Mutations in a minibinder against a DUF2154 domain

A methionine begins the target chain, and hydrophobic side chains of the starting minibinder gather around it. The target is a DUF2154 domain-containing protein from a Saprospiraceae bacterium, possibly a single domain of it, and the binder has 71 residues.

Target sequence: MVGNFEIEARHANISLHDIVGNYTVNANYGTVNLWAGKGLIDLNITANKADVNLFNIDPNTHQQQLYVKYGKLSIPNGWQFKFVENTSTLKHVTFKPNQEYFANITINVAFGDLAISGKK

Starting binder sequence: DDDDDSFRLRIRFGDFRIDLVLRRDEIRVRVKDAPDGIRVEITAVDDSTVDVRIRFPGLRMRIDVTVPLLN

Computed backbone of the complex, before any changes:
Amino acid sequence: MVGNFEIEARHANISLHDIVGNYTVNANYGTVNLWAGKGLIDLNITANKADVNLFNIDPNTHQQQLYVKYGKLSIPNGWQFKFVENTSTLKHVTFKPNQEYFANITINVAFGDLAISGKK
Amino acid sequence: DDDDDSFRLRIRFGDFRIDLVLRRDEIRVRVKDAPDGIRVEITAVDDSTVDVRIRFPGLRMRIDVTVPLLN
């Protein structure tokens, strides 16, 4: 099943397992836990006063643009992220796969933590 | 802010829509045009939590939402 999912939530703990398609998530006060499926295309998450944890992300199929304001950013060791901004208050990092065509992950977190982990 | 204290879940996929609002004294649920076989389960676990589970038959994909403060 492939489609465009729009999710908006407040004061909730959201778990998305083995997802496929395109996702736009807007979360305030709570958590977002997301396990990528093989059919995940574009992912856009905006979180305010909420933590975001992404699991099973494939670095070969997705470009990543990650923004964290006033929070912690945890990214896999050995993925060659490019730090565009790394101050005490703002982290902006990017990752681009070694291939011509890829899907996009864009994450904006404010006053919360972002953690990314890879496939396997 | 009364609106800031509410749980709000809105999911949209084609014509399929879920709109759920949980407040201190109000529970409002609307599910429209669910494809055959999509299951939406809303369970009040106790006075302090509500679980929402969405299942897609034939797919491993699952959506689970927990609202921890429903009193």

All structures and effects on binding described here are computed predictions, not laboratory measurements.

The binder's first strand pairs through its backbone with target Glu6, Glu8 and Arg10, and its sixth strand with target Asn13, Ser15 and His17. Binder Phe13, Phe56 and Leu59 cover target Met1. Every mutation is in the binder, and each mutant is compared with the baseline, the best design up to that point.

(1) In p.Leu9Lys/p.Met61Leu, the first mutation replaces a strand leucine that only grazes target Ile7 and Glu8, and the second a loop methionine that packs against target Phe5 and Ile19. The pair is predicted to destabilize the complex severely. No reliable pose emerges, so new contacts cannot be assigned. A charge in a hydrophobic position and a shorter, branched side chain against the target are both plausible causes.

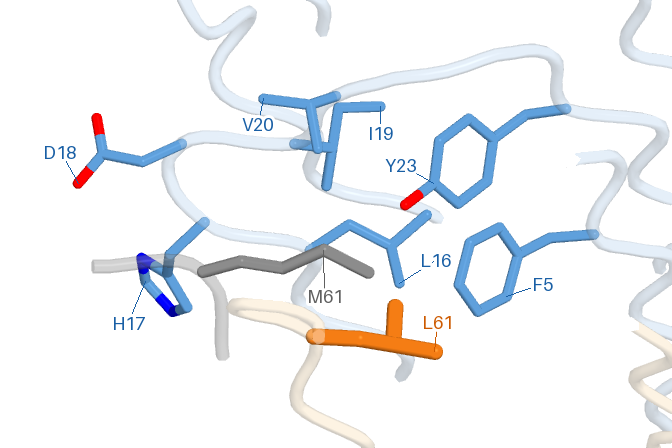
Binder p.Met61Leu, overlaid on the earlier pose near target Phe5 and Ile19, with the old side chain in gray, the new one in orange and target residues in blue. Dashes in these pictures mark polar contacts in a single prediction; the discussion ignores those that don't recur across predictions.

(2) The mutant p.Phe7Gln/p.Asp64Thr alters a phenylalanine resting on target Ala12 and an aspartate whose backbone pairs with target Ser15. Predicted affinity is essentially unchanged, and the baseline stays. Gln7 lies against target His11 and hydrogen-bonds to its backbone, Thr64 keeps the pairing, and binder Met61 gains contact with target Asp18. Neither original side chain appears indispensable.

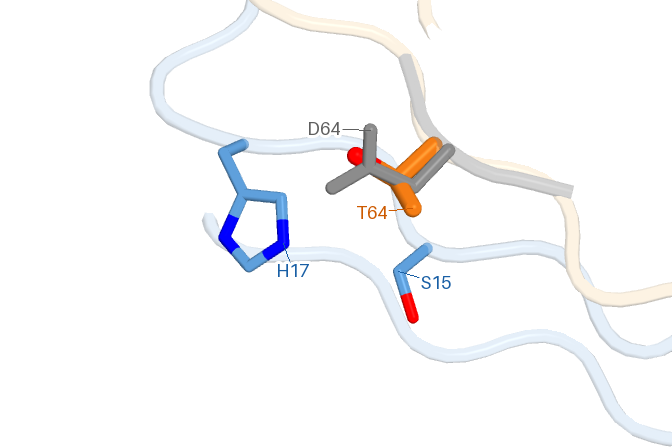
Binder p.Asp64Thr with target Ser15 and His17.

(3) With p.Ser6Gly/p.Asp64Leu, a loop serine in marginal contact with target Arg10 and His11 changes along with the aspartate opposite target Ser15. This combination is expected to reduce affinity, and its placement on the target is uncertain. Glycine may loosen the approach to the first strand, or leucine may suit a polar position poorly, but the two effects cannot be separated.

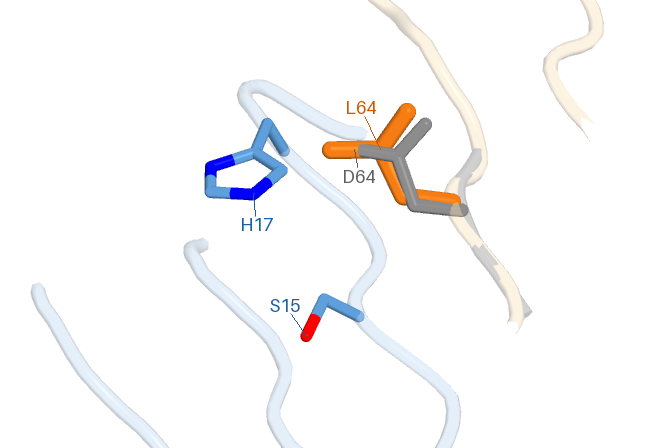
Binder p.Asp64Leu beside target Ser15 and His17.

(4) The single mutation p.Leu9Arg returns to the leucine that brushes target Ile7 and Glu8. It is predicted to destabilize the complex, and no dependable pose is obtained. Because the leucine has so little contact to lose, the cost may lie in the fold. It alternates along the strand with Phe7, Ile11 and Phe13, suggesting a hydrophobic face where a charge would be unwelcome.

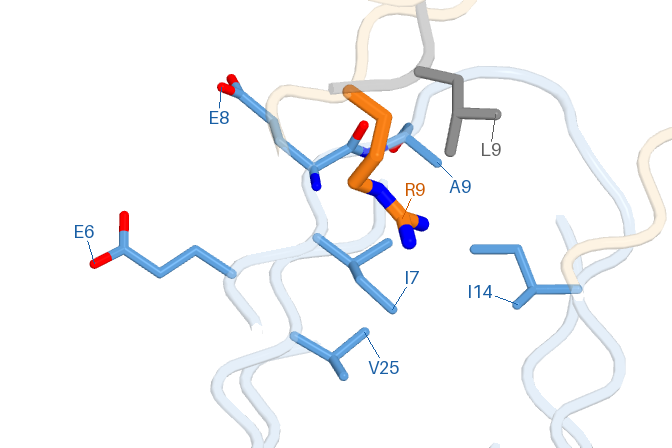
Binder p.Leu9Arg, overlaid on the earlier pose near target Ile7 and Glu8.

(5) In p.Phe7Trp/p.Leu9Met, the ring on target Ala12 grows larger, while the leucine near target Ile7 becomes an unbranched hydrophobic residue. Reduced affinity is expected, and the model cannot place the binder with confidence. Tryptophan may crowd the interface, or methionine may fill the leucine's space poorly. Keeping both positions hydrophobic is evidently not enough.

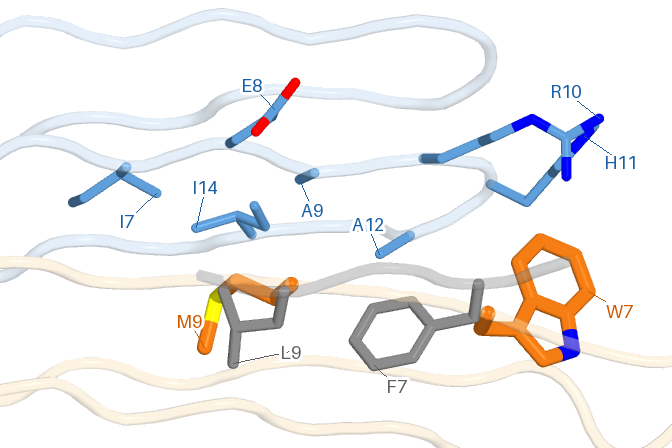
Binder p.Phe7Trp/p.Leu9Met with the target stretch from Ile7 to Ala12, and target Ile14.

(6) An aromatic ring replaces the same leucine, at the fringe of target Ile7 and Glu8, in p.Leu9Tyr. The mutation is predicted to destabilize the complex and leaves the pose unresolved. Lysine, arginine, methionine and tyrosine have now all appeared here in poorer mutants, although only arginine and tyrosine are tested alone. A requirement for leucine's compact, nonpolar shape would fit all four.

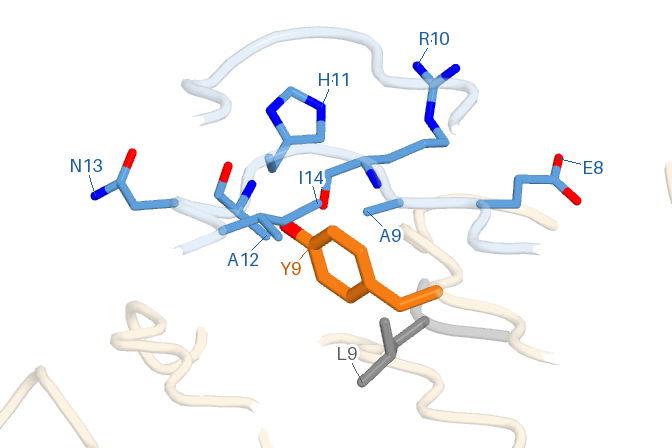
Binder p.Leu9Tyr, overlaid on the earlier pose beside target residues Glu8 to Ile14.

(7) The mutation p.Asp4Pro affects a loop aspartate that makes only glancing contact with target Arg10 and His11. No appreciable change in affinity is expected, so it is not retained. The backbone of Pro4 forms a hydrogen bond with target Arg10, but a bond from a presumably mobile chain end may be worth little.

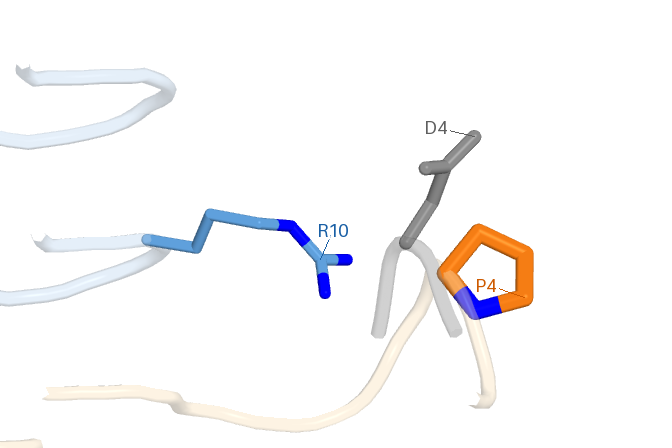
Binder p.Asp4Pro next to target Arg10.

(8) In p.Ile63Leu, a sixth-strand isoleucine that packs against target Leu16 is exchanged for its isomer. Marked destabilization of the complex is predicted, with no trustworthy pose. Isoleucine branches at the beta carbon and favors strand geometry, whereas leucine branches further out. This position therefore seems to depend on shape as well as hydrophobicity.

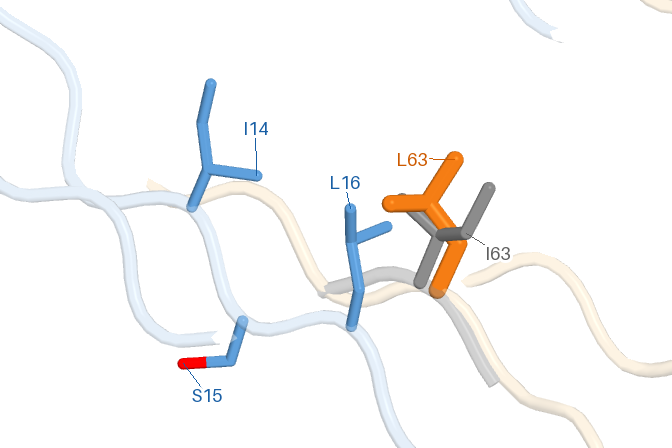
Binder p.Ile63Leu with target Ile14, Ser15 and Leu16.

(9) The pair p.Arg62Met/p.Asp64Arg changes two neighbors on one face of the sixth strand. Arg62 pairs with the backbone of target His17, packs against that residue and makes a further hydrogen bond to it, while Asp64 pairs with target Ser15. The mutant is expected to reduce affinity sharply, and its binding mode is undetermined. Methionine lacks arginine's hydrogen-bonding group and position 64 reverses its charge, so either mutation could be responsible.

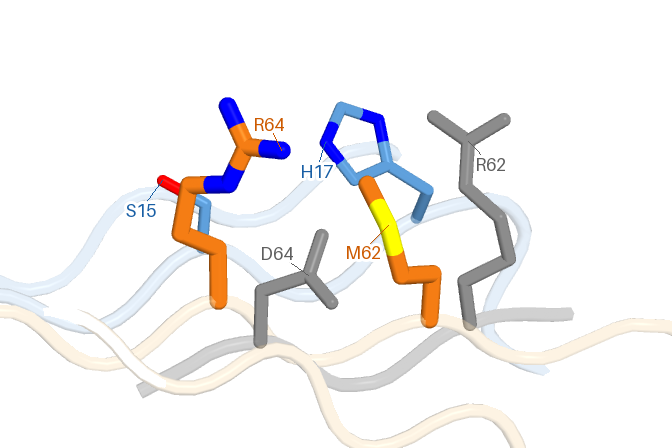
Binder p.Arg62Met/p.Asp64Arg opposite target Ser15 and His17.

(10) With p.Arg10Lys, one basic residue replaces another where the binder backbone pairs with target Glu8. The predicted stability of the complex holds steady, and the starting design remains the baseline. Lys10 makes the same backbone bond and preserves the positive charge, which probably explains the tolerance.

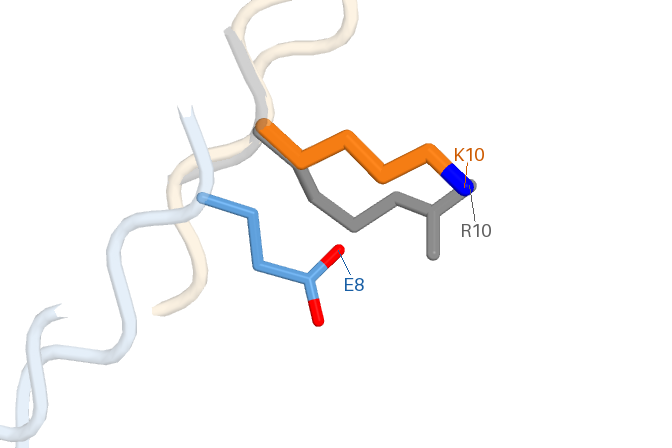
Binder p.Arg10Lys across from target Glu8.

(11) The mutant p.Arg8Lys/p.Pro68Asn changes an arginine whose backbone pairs with target Arg10 and a sixth-strand proline that barely reaches target His11 and Asn13. It is predicted to stabilize the complex substantially and becomes the baseline. Lys8 keeps the pairing, and Asn68 adds a backbone hydrogen bond with target His11. Binder Phe7 now packs on target Glu8 and Arg10, and binder Phe13 reaches target Asn4. Proline has no amide hydrogen to donate, so replacing it plausibly lets the strand pairing extend, although neither mutation is tested alone.

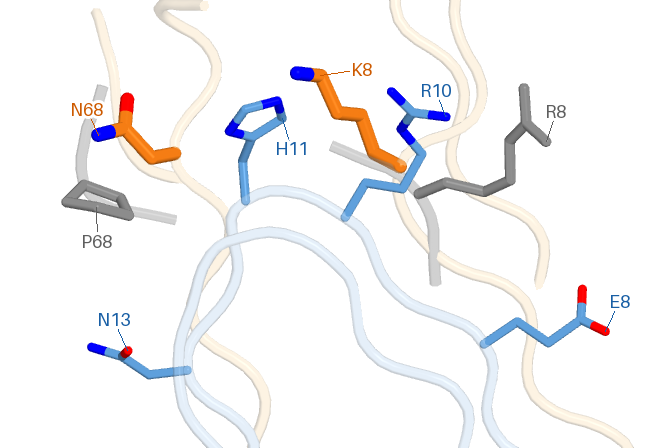
Binder p.Arg8Lys/p.Pro68Asn with target Glu8, Arg10, His11 and Asn13.

(12) In p.Phe7Ala, the ring lying against target Glu8 and Arg10 is cut back to a methyl group. This is expected to enhance affinity, and the mutation is carried into the baseline. Ala7 packs against target His11 instead. A bulky ring may fit awkwardly among these polar residues, a reading compatible with the earlier neutral glutamine mutant and poorer tryptophan mutant, though both carry a second mutation.

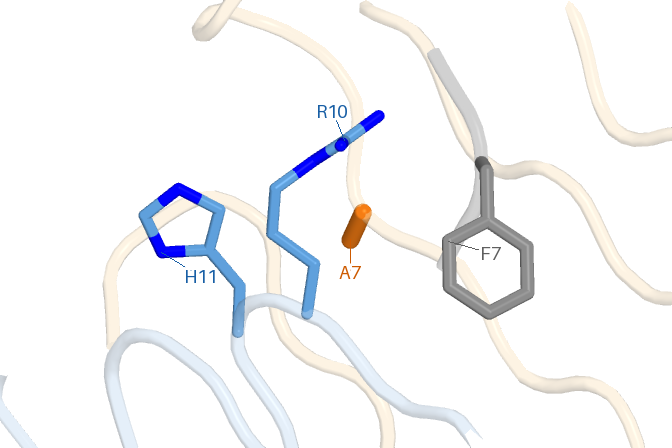
Binder p.Phe7Ala near target Arg10 and His11, with the previous binder overlaid on the new pose.

(13) The combination p.Lys8Asp/p.Asp64Glu reverses one charge and lengthens an acidic side chain. In the baseline, Lys8 packs on target Glu8 and Arg10, forming a salt bridge with the former while sitting near the like charge of the latter, and Asp64 pairs with target Ser15. Affinity is expected to stay about level, and the baseline is kept. Asp8 retains only the backbone bond to target Arg10, while Glu64 keeps its pairing and touches target His17. Losing an attraction and a repulsion together at position 8 may roughly cancel out.

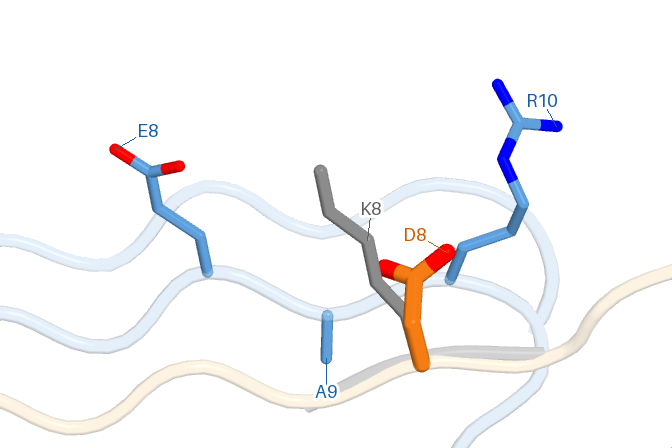
Binder p.Lys8Asp with target Glu8, Ala9 and Arg10.

(14) In p.Leu20Val/p.Leu70Pro, two leucines without persistent target contact are replaced, one in the second strand and one in the terminal loop. The prediction is neutral for the complex, and neither mutation is adopted. Val20 stays clear of the target, while Pro70 settles against target His11, a contact perhaps too peripheral to matter.

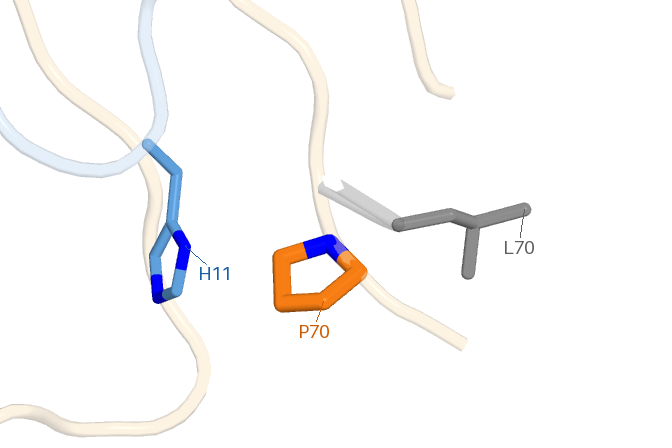
Binder p.Leu70Pro beside target His11.

(15) The mutant p.Val67Leu/p.Leu70Pro combines the same loop mutation with enlargement of a sixth-strand valine that skims target Arg10, His11 and Ala12. Predicted affinity hardly moves, leaving the baseline in place. Leu67 lightly touches target His11 and Ala12, and Pro70 again packs on target His11. Position 67 appears less tightly constrained than position 63.

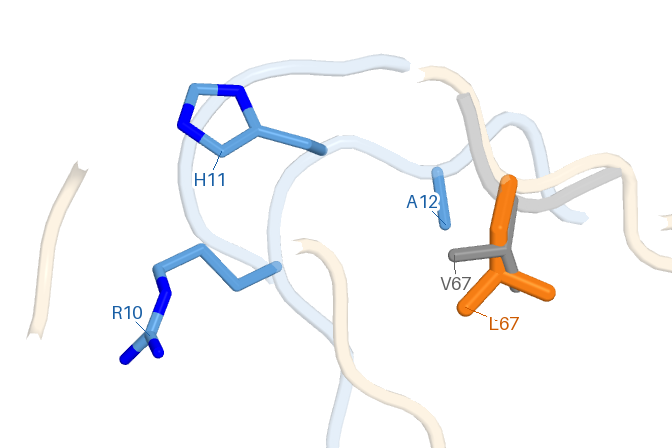
Binder p.Val67Leu with target Arg10, His11 and Ala12.

(16) The mutation p.Ser6Ala removes the hydroxyl from a serine that, in the baseline, hydrogen-bonds to target Arg10 through both side chain and backbone. It is predicted neither to stabilize nor to destabilize the complex appreciably, and is not kept. Ala6 only grazes target Arg10 and His11, but the backbone of binder Asp4 now bonds to that arginine, possibly compensating.

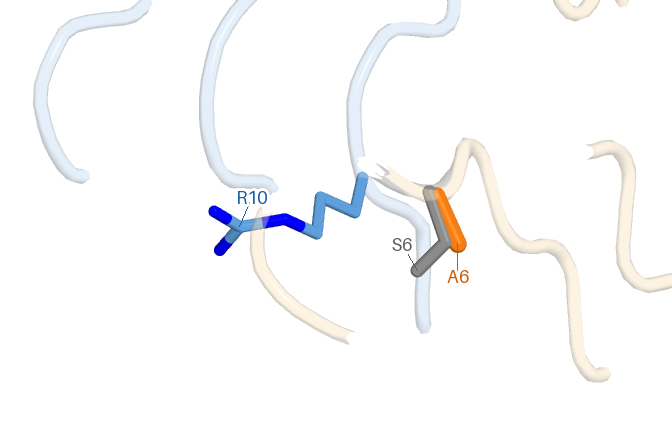
Binder p.Ser6Ala near target Arg10.

The best design overall is p.Phe7Ala/p.Arg8Lys/p.Pro68Asn. Its interface is modelled with confidence, and it is expected to enhance affinity greatly relative to the start.

Final binder sequence: DDDDDSAKLRIRFGDFRIDLVLRRDEIRVRVKDAPDGIRVEITAVDDSTVDVRIRFPGLRMRIDVTVNLLN

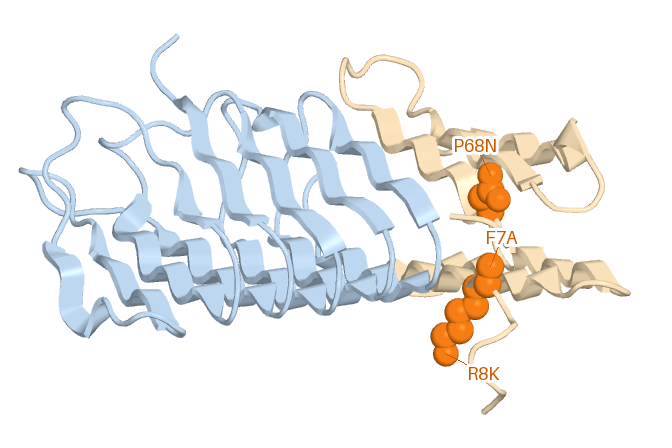
The final complex, with the target in pale blue, the binder in pale orange and side chains differing from the start as orange spheres.

Against this target, the predictions favor a binder that offers two strands for backbone pairing. Binder positions 8, 10 and 12 meet target Arg10, Glu8 and Glu6, while positions 62, 64, 66 and 68 meet target His17, Ser15, Asn13 and His11. Polar side chains suit these positions, with some latitude at 8, 10 and 64. The best models keep arginine at 62 and have no proline at 68.

The hydrophobic contacts come from binder Phe13, Ile38, Phe56 and Leu59 around target Met1, Met61 and Ile63 against target Phe5 and, respectively, Ile19 and Leu16, Ile11 on target Ile7, and Val65 on target Ile14. Most of these are not varied, but the predictions clearly prefer isoleucine to leucine at 63, leucine at 9 and a small side chain at 7. They argue against charged or aromatic residues at 9 and, less certainly because the mutations are paired, against leucine or arginine at 64. Extra contacts from the binder's terminal loops bring no evident predicted gain.